# Mutating a helical minibinder against profilin

The target is profilin, an animal actin-binding protein: MSWDSYIDNLLAQAKDATGNCHADKACIIGLDGGAPWTSAGHACAVKLQPEECTKIANCFKNKDFTSFMSSGIHAEGEKYQFLREEDGKLVLGKKKDHGAITIQASKTALVIGHTKEGGQQGNTNKAVAVIAEYLESLGM

The starting design is a 68-residue minibinder: QSESEEIRELAEKIFNLIFELQKKLGGEGEDEIRRLFRELIKAVKKGDKEALLELQKEIEKLLKEAKQ

Predicted structure:
């Protein structure tokens, strides 16, 4: 099984009961160094730049989110305003007219979901949590 | 094959079955799908093979009902 199938699963889980999908893109990167687990070639991949991968991974590895607070969360060349961090495992950001970003760590990975403009970040958060917690349960 | 490998293999099978059910239900059944994933995660954390087998049976029944 490829990691890219987790993108499809995350997006499906971000649908609400009316069939509206609140997340439009996702990816998974490694916690140590930010190496991509999911491919940038998937149609719904969050396409992080290499330095964005490294930056996000270092913040979570060190549990030091001060650069997110001061300089924002950078993804796909866009700057998201930091909203909050929880327990060193969850980071939320938002950008007006661009949606939101949700990042949750497992033991060895970072699961990243993007909420489309007009979507509800809460739906994305629930989907990201399922995948991150499943990976964590496997020791990943 | 070790017991932890059996748990992992069973978990991956169940994960894919839940995803198959999710595709059949579309947006409907969102709460049920999330509940099933939560039960999977709980059983894996506990290493509870019996709970995994029961969950598999439940999902297979739901998949048959979704075809009707």
């Amino acid at each position: 099984m490829s990691w890219d199938s987790y993108i499809d699963n995350l997006l499906a889980q971000a649908k609400d009961a009316t069939g509206n999908c609140h997340a439009d893109k996702a990816c998974i990167i490694g916690l140590d160094g930010g190496a991509p687990w999911t491919s940038a070639g998937h149609a719904c991949a969050v396409k992080l730049q290499p330095e964005e991968c490294t930056k996000i991974a270092n913040c979570f590895k060190n549990k030091d989110f001060t650069s997110f607070m001061s300089s924002g969360i950078h993804a796909e060349g866009e700057k998201y305003q930091f909203l909050r961090e929880e327990d060193g495992k969850l980071v939320l950001g938002k950008k007006k007219d661009h949606g939101a970003i949700t990042i949750q760590a497992s033991k060895t990975a970072l699961v990243i979901g993007h909420t489309k403009e007009g979507g509800q970040q809460g739906n994305t958060n629930k989907a990201v949590a399922v995948i991150a917690e499943y990976l964590e349960s496997l020791g990943m | 094959q070790s017991e932890s490998e059996e748990i992992r293999e069973l978990a991956e099978k169940i994960f894919n079955l839940i995803f198959e059910l999710q595709k059949k239900l579309g947006g409907e059944g969102e709460d049920e799908i999330r509940r099933l994933f939560r039960e999977l995660i709980k059983a894996v954390k506990k290493g509870d093979k019996e709970a995994l087998l029961e969950l598999q049976k439940e999902i297979e029944k739901l998949l048959k009902e979704a075809k009707q």

The site spans profilin's N-terminal helix, which presents Y6, D8, N9, A12 and Q13, and its C-terminal helix, which presents K126, V130, E133, Y134 and S137. A loop carrying K15, D16 and A17 borders it. Binder helix 1 lies mainly against the N-terminal side, and helix 2 mainly against the C-terminal side. All structures and binding outcomes here come from computation, and none has been measured.

## Trial 1: F19L

F19L, in binder helix 1, is predicted to be very harmful. The phenylalanine lies against profilin's D8 and N9, whereas leucine reaches only N9, and binder N16 also loses target M1. A broad ring probably covers this polar stretch of helix better than a shorter, branched side chain.

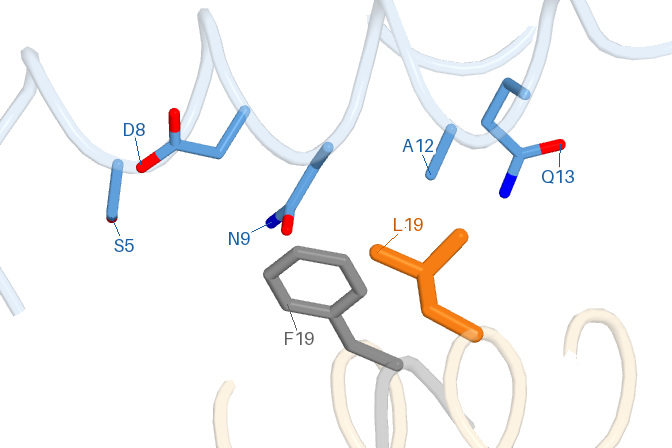
F19L is shown with the old side chain in gray, the new one in orange, and profilin's S5, D8, N9, A12 and Q13 in blue. The close-ups each come from a single predicted structure, whose polar contacts are dashed; some don't hold up in repeat predictions, and the text doesn't count them.

## Trial 2: L40F

In helix 2, L40F is predicted to destabilize the complex severely. The leucine rests on target Y134, but the variant cannot be placed reliably, so its contacts are unknown. There may be too little room for a ring here.

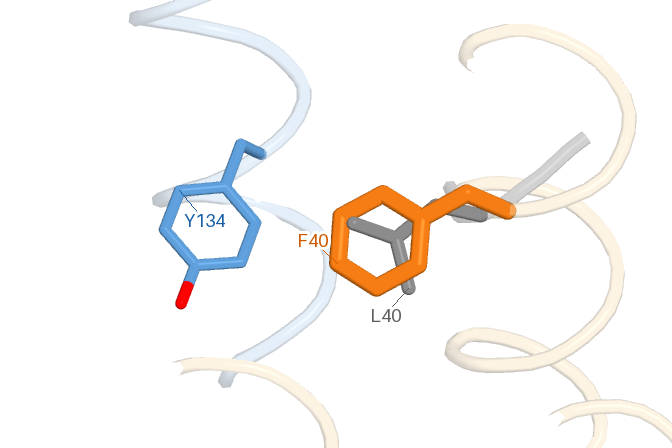
L40F is shown beside profilin's Y134.

## Trial 3: E30Q, R38D and I41N

Together, E30Q, R38D and I41N in helix 2 are predicted to be very harmful. Binder R38 forms a salt bridge with target E133, which aspartate turns into a meeting of like charges. Binder I41 covers target V130, E133 and Y134, while asparagine keeps only Y134. New hydrogen bonds, including one from Q30 to the backbone of target K15, apparently cannot compensate, though no single mutation can be blamed.

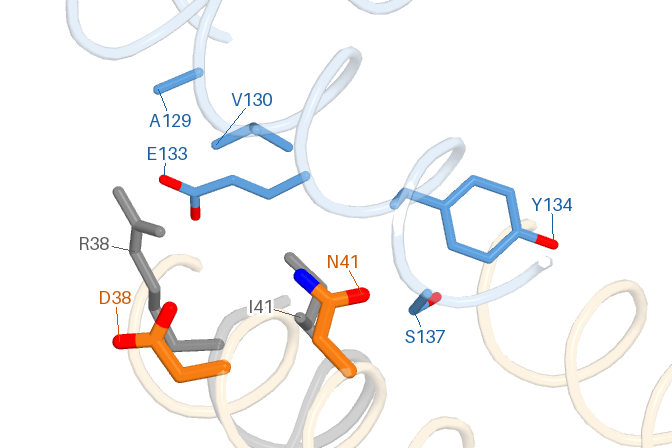
I41N and R38D are shown near profilin's V130, E133, Y134 and S137.

## Trial 4: K24E

The charge reversal K24E is predicted to be harmless, with no real gain. Neither side chain at this helix 1 position keeps in contact with profilin, which probably explains the indifference. The mutation is not kept.

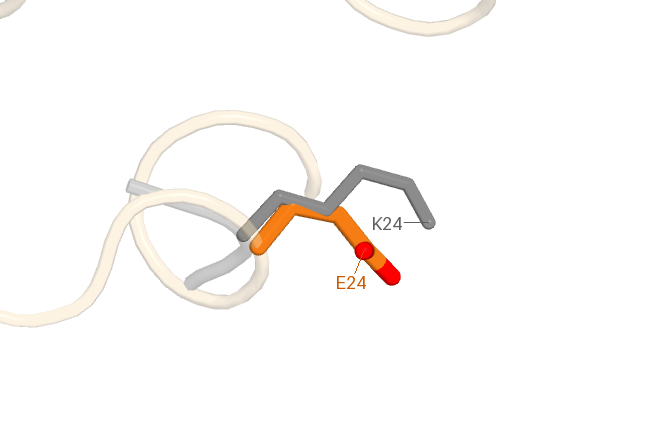
K24E is shown with no profilin residue near enough to draw.

## Trial 5: E12H, F15L and N16L

Combining E12H, F15L and N16L in helix 1 is predicted to destabilize the complex greatly. Originally, binder F15 sits among target Y6, N9 and Y134, bridging the two helices, while E12 grazes target Y134 and N16 meets target M1. The variant has no dependable placement. Losing the bridging ring is a plausible cause, but it is not isolated.

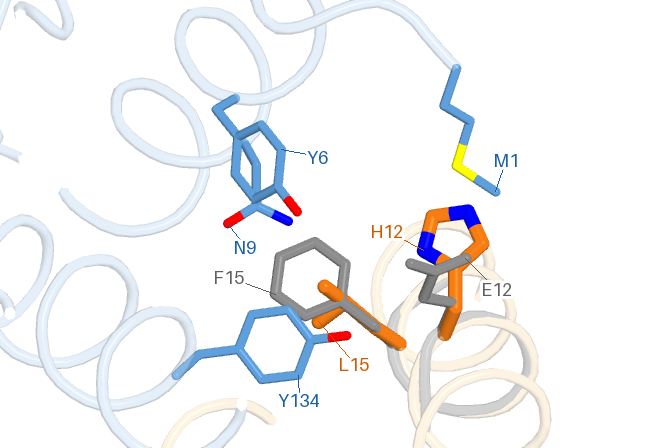
F15L and E12H are laid onto the earlier design's pose, near profilin's M1, Y6, N9 and Y134.

## Trial 6: Q22K, E30D and I41V

Q22K in helix 1, with E30D and I41V in helix 2, is predicted to be highly harmful. Position 22 keeps target A12 and trades Q13 for D8, and D30 gains a salt bridge with target K15. Valine at 41 retains target Y134 but loses V130 and E133, just as asparagine does. That suggests reach matters at 41 as well as hydrophobicity, although the other mutations may contribute.

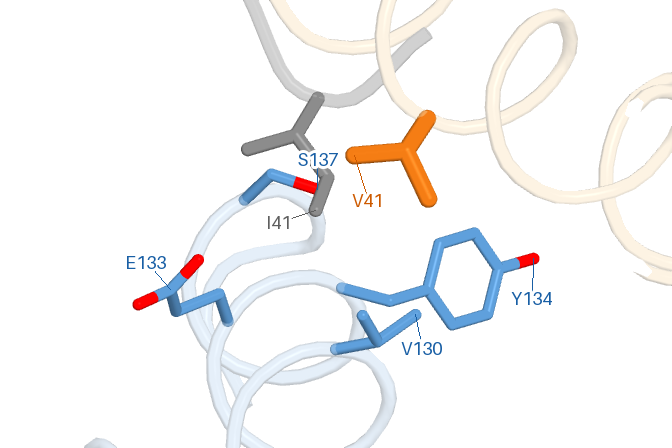
I41V is shown with profilin's V130, E133, Y134 and S137.

## Trial 7: F15M, N16M and F19T

The helix 1 set F15M, N16M and F19T is predicted to destabilize the complex sharply. It removes both rings that lie along profilin's N-terminal helix and changes the residue touching target M1. No trustworthy arrangement emerges, so we can only suspect that flexible methionine and small threonine are poor substitutes for those flat surfaces.

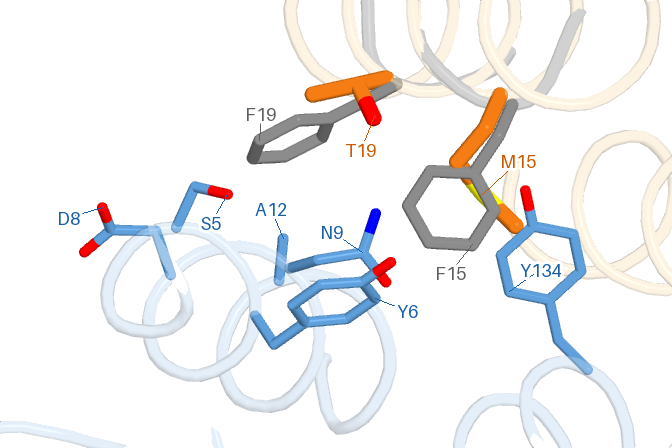
F15M and F19T are laid onto the earlier design's pose, near profilin's Y6, D8, N9 and Y134.

## Trial 8: R8Q

R8Q, early in helix 1, is predicted to be essentially neutral. The arginine only brushes target L138 and M140, and glutamine still brushes L138. A hydrogen bond appears from binder E30 to the backbone of target A17, without evident benefit, and the mutation is set aside.

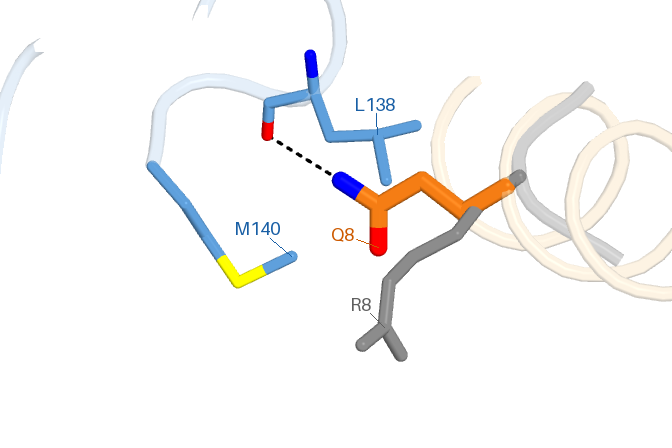
R8Q is shown near profilin's L138 and M140.

## Trial 9: R34I

In helix 2, R34I is predicted to be very harmful. The arginine lies against target K126 despite their shared positive charge. Isoleucine keeps that contact without the repulsion, and binder E30 gains a salt bridge to the same lysine. Target M1 meanwhile passes from binder N16 to E12. These contacts do not explain so large a setback.

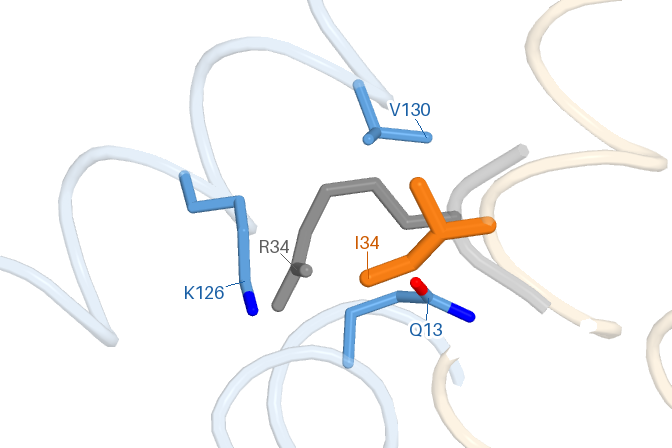
R34I is shown with profilin's Q13, K126 and V130.

## Trial 10: E12F, G27Y and I41R

Made together, E12F, G27Y and I41R are predicted to destabilize the complex strongly. Binder E12 and G27 originally just skim profilin, at Y134 and the loop respectively, whereas I41 is seated on its C-terminal helix. The variant's placement is uncertain. A long, charged arginine may suit that seat badly, but either new ring could also interfere. The starting design is still the best design so far.

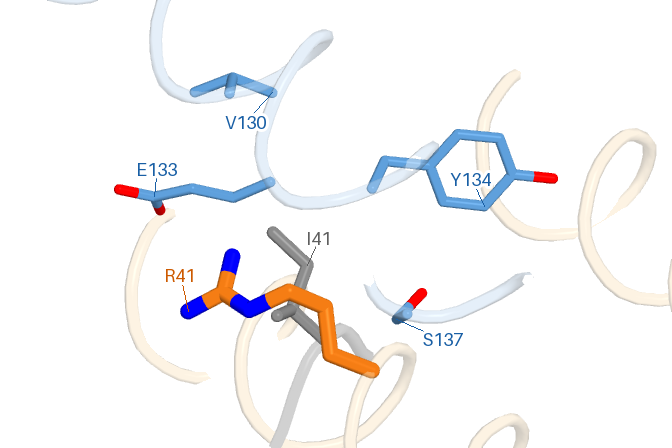
I41R is shown near profilin's V130, E133, Y134 and S137.

## Trial 11: E30I

E30I, early in helix 2, is predicted to stabilize the complex. The glutamate has only glancing contact with the target's loop and N123, while isoleucine settles against target Q13 and A17. Elsewhere, binder F15 gains target I131, and R34 gains a hydrogen bond to the backbone of target K15. A nonpolar side chain probably tucks in more readily than a carboxylate, which is costly to strip of water. E30I is carried forward.

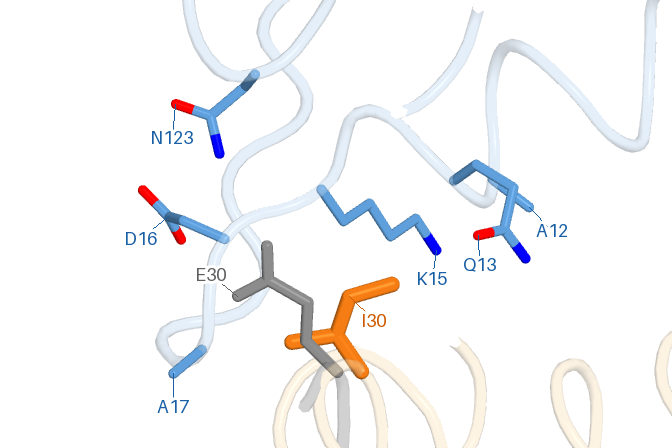
E30I is shown among profilin's Q13, K15, D16, A17 and N123.

## Trial 12: F37M

Added to the E30I design, F37M in helix 2 is predicted to be harmless but no better. The phenylalanine touches target Q13 and V130, and methionine touches V130 and Y134. The backbone of binder E12 also loses a hydrogen bond to target Y134. Gains and losses seem to balance, and F37 stays.

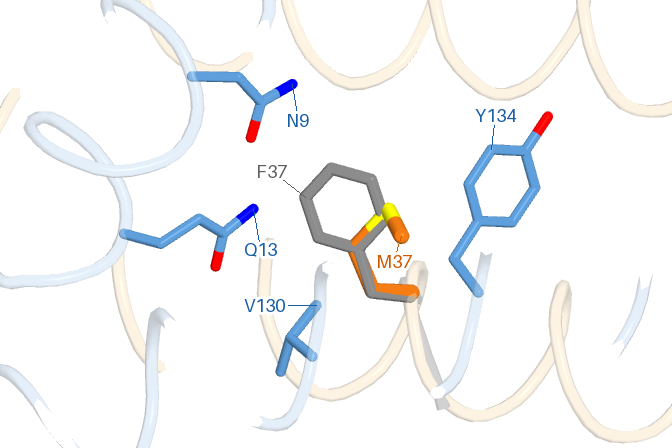
F37M is shown with profilin's N9, Q13, V130 and Y134.

## Trial 13: E12R, F15L and V44I

On the same background, E12R, F15L and V44I are predicted to be very harmful. Position 12 loses its backbone hydrogen bond to target Y134, and leucine at 15 keeps target Y6 and Y134 but gives up N9 and I131. Isoleucine at 44 adds target Y134 and L138 to the existing S137 contact, yet binder F19, Q22 and I30 all lose interactions. As in trial 5, suspicion falls on F15L, without a separate test.

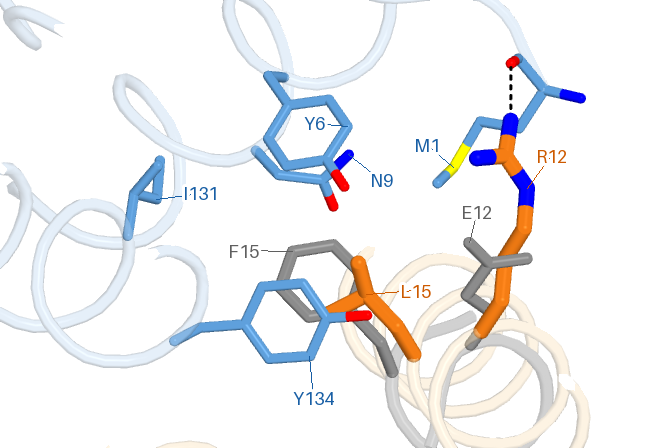
F15L and E12R are shown with profilin's M1, Y6, N9, I131 and Y134.

## Trial 14: R34K, F37M and V44T

R34K, F37M and V44T, all in helix 2, are predicted to destabilize the complex relative to the E30I design. Binder R34 hydrogen-bonds to the backbones of target Q13 and K15; lysine keeps only the K15 bond, though it touches Q13. M37 meets target N9, V130 and Y134, and T44 stays on target S137. Contacts also shift along helix 1, where F15 loses target I131. Since F37M alone is neutral, the cost probably lies in the other mutations or the combination.

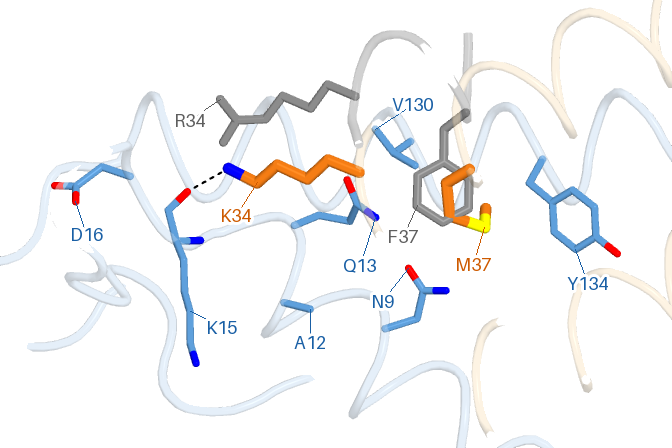
R34K and F37M are shown near profilin's N9, Q13, K15, V130 and Y134.

## Trial 15: Q22S, R34F and F37M

The combination of Q22S, R34F and F37M is predicted to be helpful. Serine gives up the glutamine's hydrogen bonds to target A12 and Q13. Phenylalanine at 34 likewise forfeits the arginine's hydrogen bonds, but it removes the like charge beside target K126 and spreads across Q13, K126 and V130. M37 lies on target V130 and Y134, and binder E12 gains hydrogen bonds to target Y6 and Y134, although I30 leaves target A17.

Given R34I, removing the charge seems insufficient. A ring may supply coverage that isoleucine cannot, but the backgrounds differ and R34F is not tested alone. All three mutations join E30I in the best design so far.

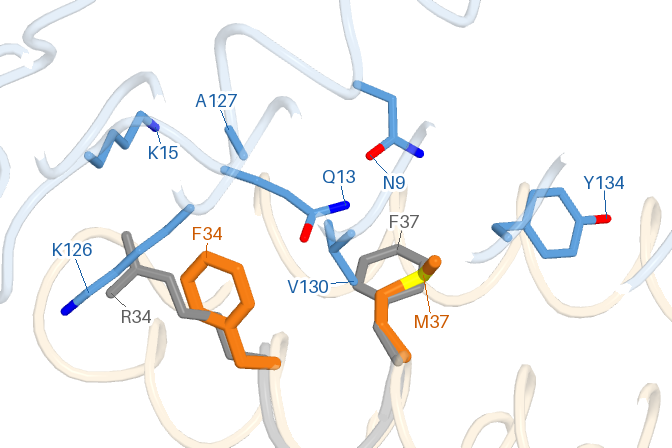
R34F and F37M are shown with profilin's Q13, K126, V130 and Y134.

## Trial 16: N16M

N16M, in helix 1, is predicted to leave stability about unchanged. The asparagine now has no lasting contact with profilin. Methionine reaches target M1, and binder F34 picks up target A127, but contact with a probably mobile chain end may be worth little. The mutation is not kept.

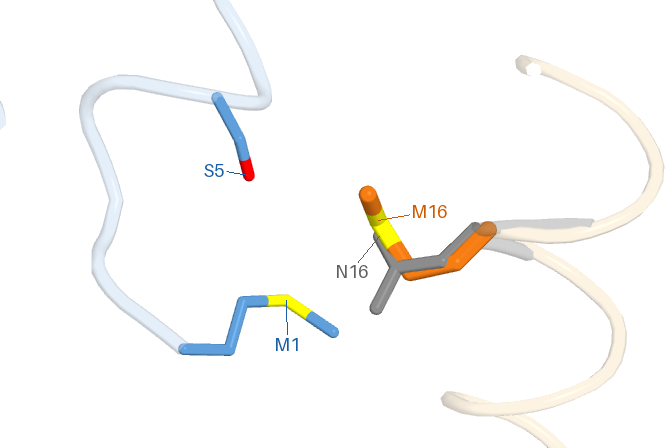
N16M is shown beside profilin's M1 and S5.

## The final design: Q22S, E30I, R34F and F37M

The best design overall comes from trial 15. It is predicted to form a far more stable complex than the starting design, and its interface is modelled with confidence.

Its sequence is: QSESEEIRELAEKIFNLIFELSKKLGGEGIDEIFRLMRELIKAVKKGDKEALLELQKEIEKLLKEAKQ

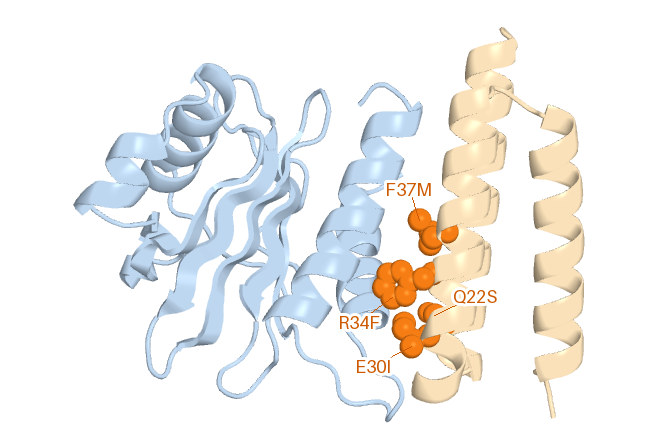
The final complex is shown with profilin in pale blue, the binder in pale orange, and side chains that differ from the start as orange spheres.

## What profilin wants from a binder

The predictions favor a largely nonpolar face spanning both terminal helices of profilin. On binder helix 1, they favor aromatic rings at 15, bridging target Y6, N9, I131 and Y134, and at 19, covering target D8, N9 and A12. Only position 19 is tested alone. Nearby, binder E12 supplies hydrogen bonds to the target's tyrosines.

On helix 2, they favor isoleucine at 30 against target Q13 and, in combination with S22, phenylalanine at 34 and methionine at 37 around target V130. Phenylalanine also serves at 37. Binder L40 and I41 adjoin target Y134, while V44 and K45 rest on target S137. Mutations at the peripheral binder positions 8, 16 and 24 make little difference when tried singly.

The predictions argue against shrinking the ring at 19, enlarging L40 to phenylalanine, or placing isoleucine at 34. Less directly, they also disfavor losing the ring at 15, putting a shorter, polar or charged residue at 41, and setting an acid at 38 opposite target E133. Here, well-fitted nonpolar side chains appear to count for more than added hydrogen bonds or salt bridges.